# A minibinder against an archaeal class IV adenylate cyclase

The surface covered by this 89-residue binder spans several strands, their neighbouring loops and a helix of the class IV adenylate cyclase from a Desulfurococcaceae archaeon. It mixes acidic, basic and nonpolar side chains.

Target sequence: MGEALIAPREYEVKVRVEDLESVERKLLSSGWRLEDVVVEEDRYVDLTHCAGSPARQIALRVRLRKSLTKNTFTSELTFKGALIEEEVKAREEITTKLEDPEKVTEILLLSGFPIITVRKKRRIYSTTESKARVYLDEVEGLGNYVEIEVMNPESREEYMKTLNQVKEELGLGKEENIVKSYLELKMEGRGT

Starting binder sequence: SDDEIKEYVKELIKEFEKEIKNADDKEKEVLKSLIELIKKEGKSKSRSEISQMIQVQLMDSPALDDDLDWSTLSDIVRNVILKVRRRLR

Computed backbone of the complex, before any changes:
């Protein structure tokens, strides 16, 4: 157990971009490989009222995913926990596969939960030379984002070093990290 | 049974046709393609399989488009499915 980093956790940053193709060219020239292209429909239930503090946003997500490169369909239920450390953007995540995502959605709706839907097309990049994965996201109604996830970092220092190295490789070193989930970004649009 | 599936398909098409009346041109194209898919494939599938087939078709639609809110369209489709399921319990 390292310096406050505990698996299983999601360690990620989002950056808003104007041009995903420019970032993709930098990935390819730096030796990253396209792992998959997926379409995802994420059905969120906001559970923050159950967390005991508005600052501790938690949610459930039913994800429907189609791989366009493999022509496969999968679905899963994920608990997304509160931010553990604001600067490192770590959240507890617990995921299980679903056999019938529509029935789970029906259960949630009949249980009285409003559902917020986010759809995106995602290109997934990785390399054997890094623990990072890079996601190039076209998000319906929200625009284009680069997400950088660091897989199982041993420490805060490793996470931050890896993140900063990837951001520099992609020409994103000057860009602000977005701390908000796509759920949070979608809800901001509805609140205006 | 076959009769239950035929009734489910009929009711889905009926409700999607109602949604088409209020839809813009791009939404109409998507909803019409779903109706055609349900007509072609629905009678050979369970209610759960039909719902999944519809969602897969939405996921195959080619573009995120500023003129079309895919999240809203997906919500419309899901609400139709729930409405018909409740009607035909």
């Amino acid at each position: 157990m390292g310096e406050a980093l505990i698996a299983p956790r999601e360690y990620e940053v989002k950056v808003r971009v104007e041009d995903l193709e420019s970032v993709e060219r930098k990935l390819l020239s730096s030796g990253w490989r396209l792992e998959d292209v997926v379409v995802e429909e994420d059905r969120y239930v906001d559970l923050t009222h159950c967390a005991g503090s508005p600052a501790r946003q938690i949610a459930l997500r039913v994800r429907l995913r189609k791989s366009l490169t493999k022509n496969t369909f999968t679905s899963e239920l994920t608990f997304k926990g509160a931010l553990i450390e604001e600067e490192v953007k770590a959240r507890e995540e617990i995921t299980t596969k679903l056999e019938d995502p529509e029935k789970v959605t029906e259960i949630l709706l009949l249980s009285g939960f409003p559902i917020i839907t986010v759809r995106k097309k995602r290109r997934i990049y990785s390399t054997t030379e890094s623990k990072a994965r890079v996601y190039l996201d076209e998000v319906e109604g929200l625009g284009n984002y680069v997400e950088i996830e660091v897989m199982n970092p041993e420490s805060r220092e490793e996470y931050m070093k890896t993140l900063n190295q990837v951001k520099e490789e992609l020409g994103l070193g000057k860009e602000e990290n977005i701390v908000k989930s796509y759920l949070e970004l979608k809800m901001e649009g509805r609140g205006t | 049974s076959d009769d239950e599936i035929k009734e489910y398909v009929k009711e889905l098409i009926k409700e999607f046709e109602k949604e088409i009346k209020n839809a813009d041109d791009k939404e109409k194209e998507v909803l019409k393609s779903l109706i055609e898919l349900i007509k072609k494939e629905g009678k050979s599938k369970s209610r759960s399989e039909i719902s999944q087939m519809i969602q897969v078709q939405l996921m195959d639609s080619p573009a995120l488009d500023d003129d079309l809110d895919w999240s809203t369209l997906s919500d419309i489709v899901r609400n139709v499915i729930l409405k018909v399921r409740r009607r035909l319990r």

Every structure and outcome here is a computer prediction, and no binding has been measured. Each candidate mutates the running best, initially the starting binder, which has no reliable placement on the target.

## Trp70Lys

Binder Trp70, in helix 4, has no assignable partners. Replacing it with lysine is predicted to diminish binding. The placement stays uncertain, so contacts cannot explain the loss.

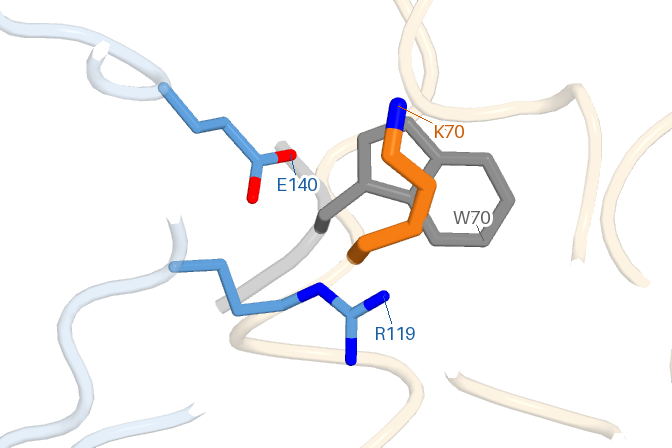
Trp70Lys, with the old side chain in gray, the new one in orange and target Arg119 and Glu140 in blue. These views use one predicted model apiece and draw its polar contacts as dashes; only those that persist from model to model count as bonds in the text.

## Arg78Met/Leu82Ile

These helix 4 mutations remove a charge and reshape a nonpolar side chain, at positions whose contacts are unknown. The candidate ranks about level with the start, remains without a settled position and is not kept.

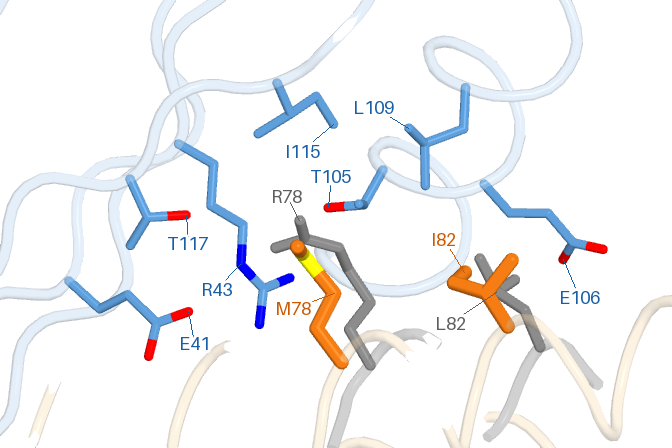
Arg78Met/Leu82Ile with target Glu41, Arg43, Glu106 and Leu109.

## Ser48Arg/Ser74Tyr

Serines in binder helices 3 and 4, neither with defined contacts, become much larger residues. The pair is predicted to be tolerated, without gain. Docking is still unresolved, and the start stays the running best.

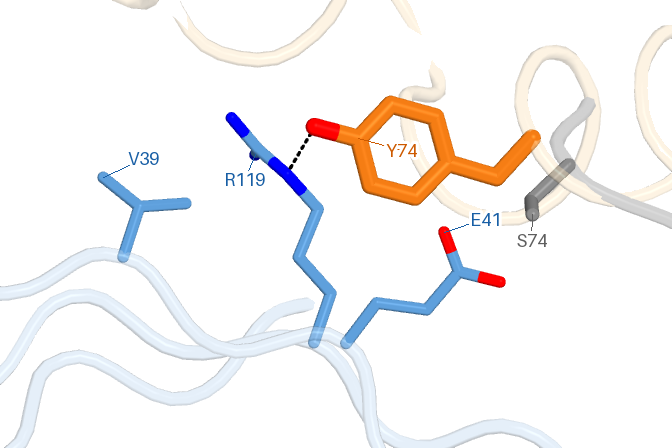
Ser74Tyr with target Val39, Glu41 and Arg119.

## Ser51Ile/Leu58Tyr

Helix 3 receives a branched nonpolar residue and an aromatic ring where no partners are established. This candidate comes out behind in the prediction, with no dependable pose to suggest why.

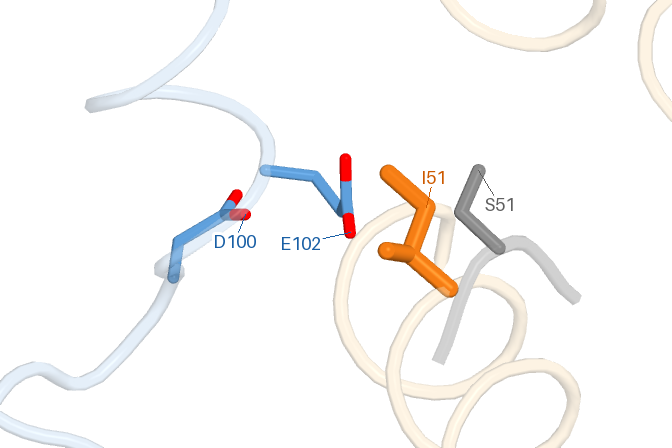
Ser51Ile with target Asp100 and Glu102.

## Trp70Asn

Binder Trp70, still without known contacts, becomes a small amide. The design is predicted to bind worse and remains unplaced. Taken with the lysine result, this suggests that the large ring is useful.

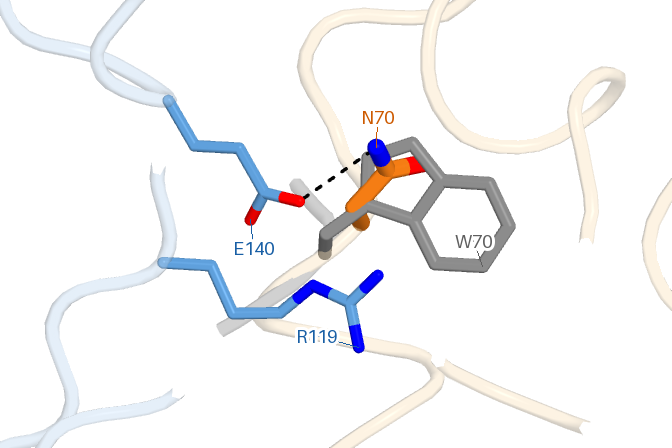
Trp70Asn with target Arg119 and Glu140.

## Val56Gly

Binder Val56, in helix 3 and with no defined partner, loses its side chain. The mutation is predicted to boost binding greatly and is carried forward.

The binder now has a definite position, with the Gly56 backbone hydrogen bonding to target Lys66. Glycine usually destabilizes helices, so the likely benefit is room: valine may keep this helix from approaching the target.

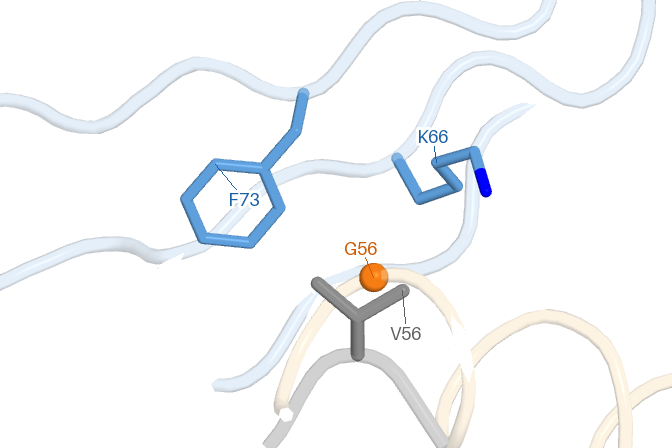
Val56Gly with target Lys66 and Phe73.

## Gln55Asp/Arg78Ile

In helix 3, binder Gln55 rests against target Leu64 and Phe73 and hydrogen bonds to Glu102. Binder Arg78 forms a salt bridge with target Glu41 and a hydrogen bond with Thr117, but lies against Arg43 and near Arg119, both also positive.

The candidate ranks far lower and loses its reliable placement. Aspartate may repel target Glu102, and isoleucine cannot make arginine's polar bonds; either could be responsible.

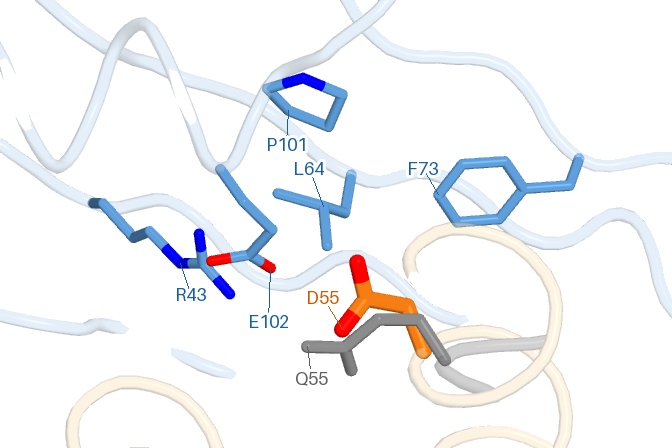
Gln55Asp with target Leu64, Phe73 and Glu102.

## Arg78Phe/Arg85Leu

Both helix 4 arginines form salt bridges, Arg78 with target Glu41 and Arg85 with target Asp100; the latter arginine also touches target Glu102. Making both nonpolar is predicted to be severely damaging. The pose becomes uncertain, perhaps because these charge pairs help orient the helix.

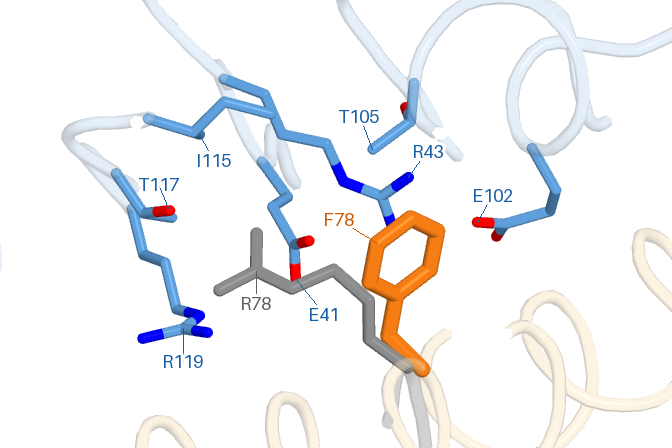
Arg78Phe, laid onto the earlier design's pose, with target Glu41, Arg43 and Glu102.

## Asn22Lys/Trp70Phe

Binder Asn22, in helix 1, makes no lasting contact, while Trp70 lies against target Val39, Arg119 and Lys120. The pair is predicted to bind worse.

Lys22 also stays off the target. Phe70 retains target Arg119 and gains a backbone hydrogen bond to Glu140, but leaves Val39 and Lys120. The smaller ring's reduced coverage is a plausible cause.

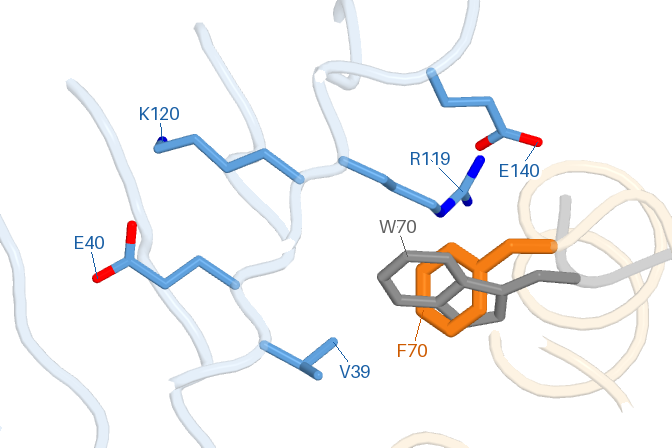
Trp70Phe with target Val39, Arg119, Lys120 and Glu140.

## Arg47Gln/Arg78Phe

Binder Arg47, in helix 3, has no steady partner, and Arg78 pairs with target Glu41 close to Arg43 and Arg119. This candidate comes out ahead in the prediction and becomes the running best.

Gln47 remains unengaged, while Phe78 settles against target Arg43, Glu102, Thr105 and Leu109. Binder Arg86 gains a salt bridge to target Glu106, although binder Ser74 and Arg85 lose packing against target Arg119 and Glu102, respectively. The ring probably relieves repulsion while covering the target helix, though neither mutation is tested alone. Its success here points to Arg85Leu as the likelier problem in the earlier pairing.

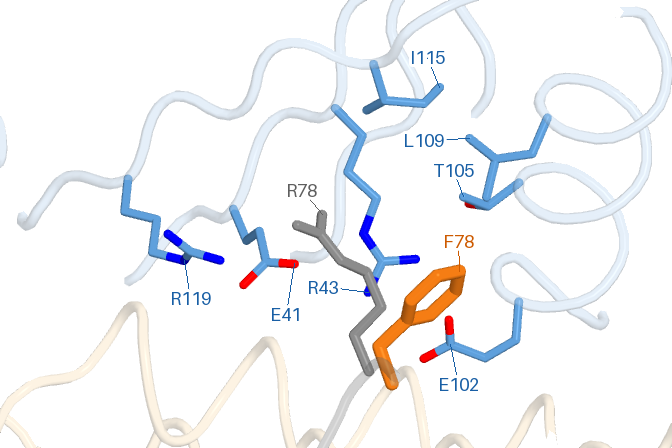
Arg78Phe with target Arg43, Glu102, Thr105 and Leu109.

## Trp70Phe/Ser71Lys

Binder Trp70 now covers target Val39, Glu40, Arg119 and Lys120, and its neighbour Ser71 grazes target Arg119 and Glu140. The mutations are predicted to diminish binding sharply.

Phe70 keeps only target Arg119, Lys71 hardly reaches target Glu140, and binder Ile81 parts from target Glu102. Lost ring area probably hurts, and a positive charge near target Arg119 may add to the cost.

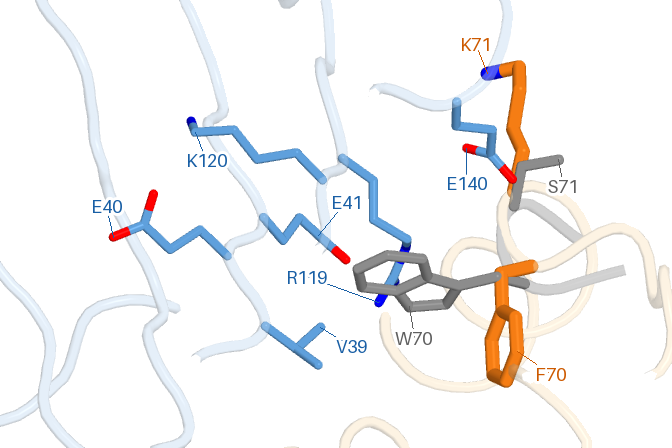
Trp70Phe/Ser71Lys with target Val39, Arg119, Lys120 and Glu140.

## Gln52Asn/Asp69Ser

In helix 3, binder Gln52 touches target Phe73 and hydrogen bonds to the Glu99 backbone. In helix 4, binder Asp69 sits near the similarly negative target Glu140. The pair is predicted to be advantageous, and both mutations are kept.

Asn52 preserves the glutamine's contacts, and Ser69 makes no steady ones. Binder Asp67 now meets target Glu140, and binder Asp60 trades its salt bridge to target Lys66 for packing against Lys66 and Leu68. Binder Gly56 loses its hydrogen bond. Relief of repulsion at position 69 is a reasonable explanation, though the shorter amide may contribute.

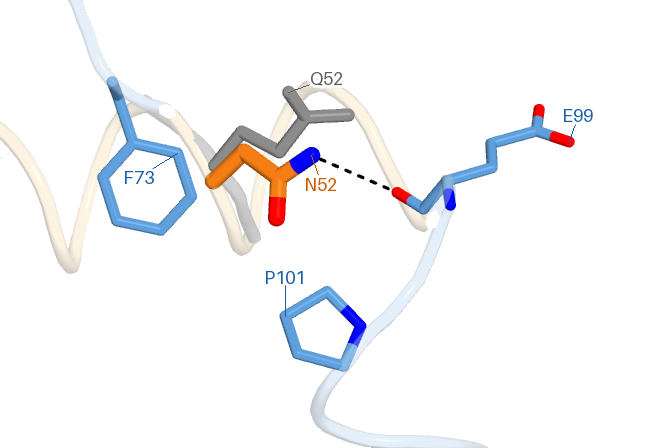
Gln52Asn with target Phe73, Glu99 and Pro101.

## Asn52Lys/Phe78Met

Binder Asn52 engages target Phe73 and Glu99, while binder Phe78 spans target Arg43, Glu102, Thr105 and Leu109. The candidate is predicted to bind much worse.

Lys52 keeps the same partners, but Met78 retains only target Arg43. Elsewhere, binder Ser48 and Met59 lose contacts while Gly56 and Leu82 gain some. Flexible methionine seems a poor substitute for the ring, although the lysine may share the blame.

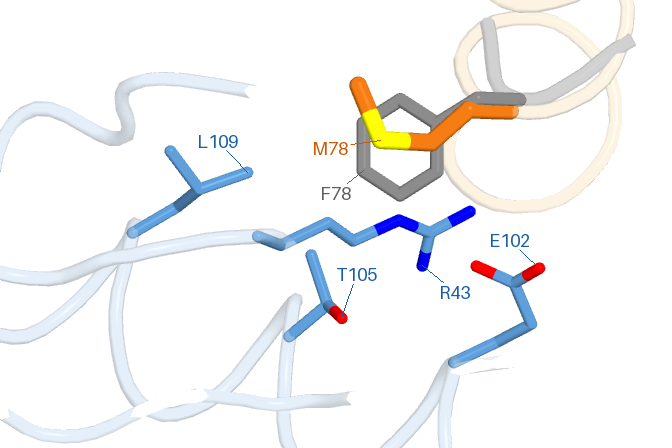
Phe78Met with target Arg43, Glu102, Thr105 and Leu109.

## Trp70His/Ser71His

In the running best, Trp70 contacts target Val39, Arg119, Lys120 and Lys121, and binder Ser71 brushes target Arg119 and Glu140. The double histidine ranks lower.

His70 touches only target Arg119, to which binder His71 hydrogen bonds. Binder Gly56 and Leu64 gain contacts, but Asp67 loses its bond to the target Gly141 backbone. The additions apparently cannot make up for tryptophan's broad face.

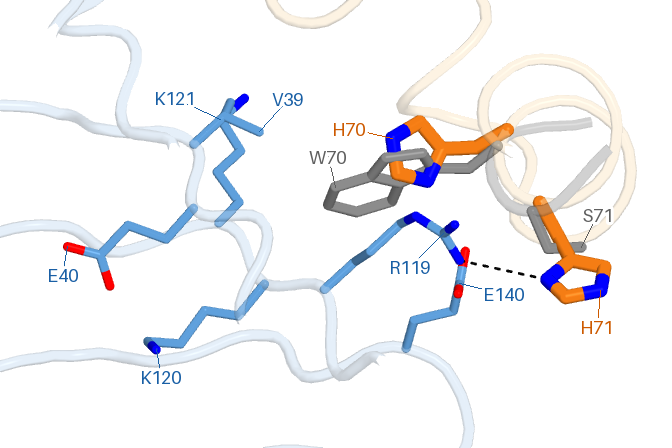
Trp70His/Ser71His with target Val39, Arg119, Lys120 and Lys121.

## Met59His/Phe78Ser

Binder Met59, in helix 3, nestles among target Val39, Glu40, Leu64, Arg65, Lys66 and Phe73, while binder Phe78 covers target Arg43 and the adjacent helix. The candidate comes out far behind in the prediction and cannot be placed reliably. Putting polar residues at both packing sites probably removes too much nonpolar contact.

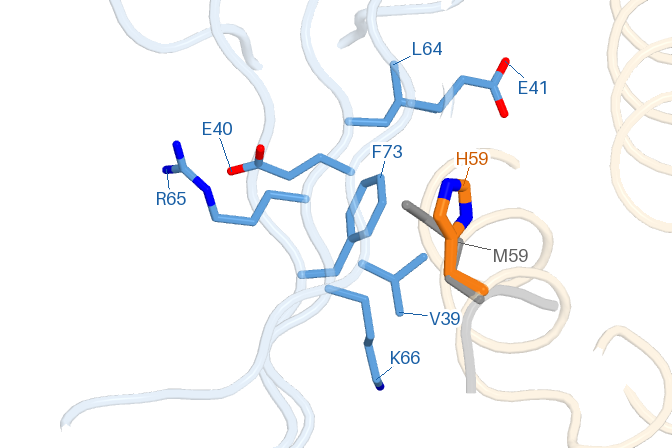
Met59His with target Val39, Leu64, Lys66 and Phe73.

## Leu82Phe

Binder Leu82 leans on target Glu106. Phenylalanine is predicted to be tolerated, leaving the running best unchanged.

The ring additionally reaches target Leu109, and binder Arg86 meets target Leu110, but binder Ser74 loses its hydrogen bond to target Glu41. These changes may cancel out.

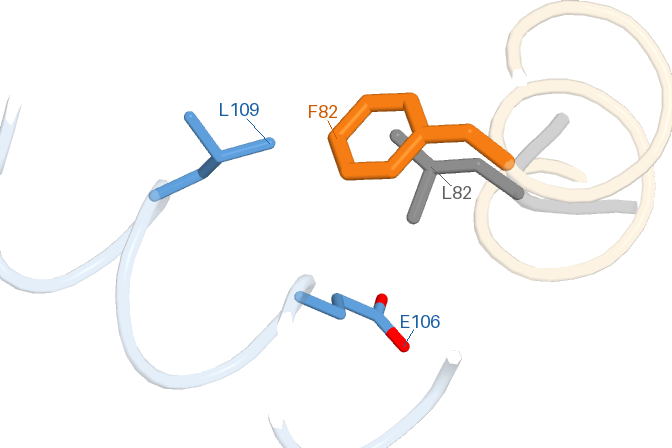
Leu82Phe with target Glu106 and Leu109.

## Gln55Lys/Leu82Ala

Binder Gln55 contacts target Leu64, Phe73 and Glu102, and binder Leu82 touches target Glu106. The pair is predicted to be highly damaging, and no trustworthy pose remains. Lysine may fit poorly despite a charge complementary to target Glu102, or alanine may remove needed packing.

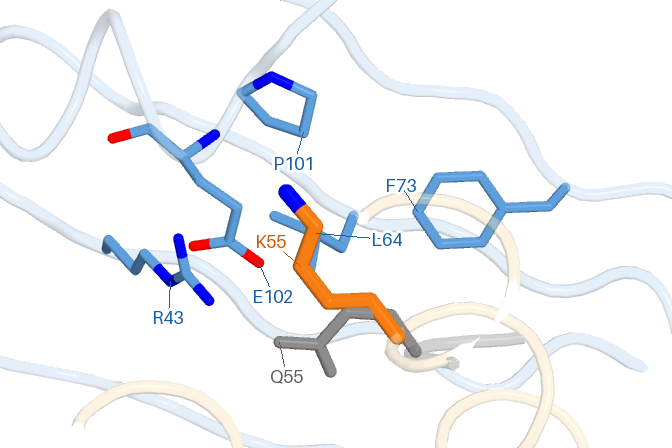
Gln55Lys, laid onto the earlier design's pose, with target Leu64, Phe73 and Glu102.

## Arg47Gln/Gln52Asn/Val56Gly/Asp69Ser/Arg78Phe

The overall best design carries these five mutations. It ranks far higher than the start and has a confidently predicted interface.

Final binder sequence: SDDEIKEYVKELIKEFEKEIKNADDKEKEVLKSLIELIKKEGKSKSQSEISNMIQGQLMDSPALDDDLSWSTLSDIVFNVILKVRRRLR

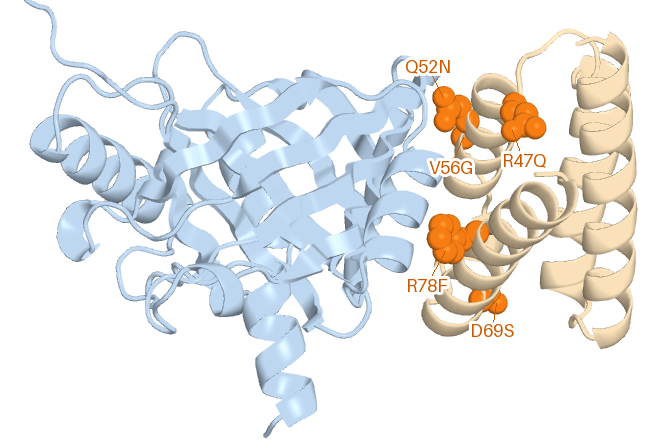
The final complex, with the target in pale blue, the binder in pale orange and side chains that differ from the start as orange spheres.

## What this target wants from a binder

The predictions favor an interface built on binder helices 3 and 4. In helix 3, they favor glycine at 56, the only mutation shown to help on its own. Around it, nonpolar Met59 and the neutral amides Asn52 and Gln55 gather at target Phe73.

In helix 4, they favor broad aromatic faces: tryptophan at 70 over target Val39 and Arg119, and phenylalanine at 78 against target Arg43 and Leu109. Binder position 82 accepts leucine or phenylalanine. Modelled salt bridges surround this packing, joining binder Asp65 to target Lys121, binder Asp75 to target Arg119, binder Arg85 to target Asp100, and binder Arg86 and Arg89 to target Glu106.

The predictions disfavor valine at 56 and every tested replacement of Trp70. On the less certain evidence of paired mutations, they also argue against a charge at 55, polar residues at 59 and 78, the loss of Arg85, and like charges facing the target from 69 or 78.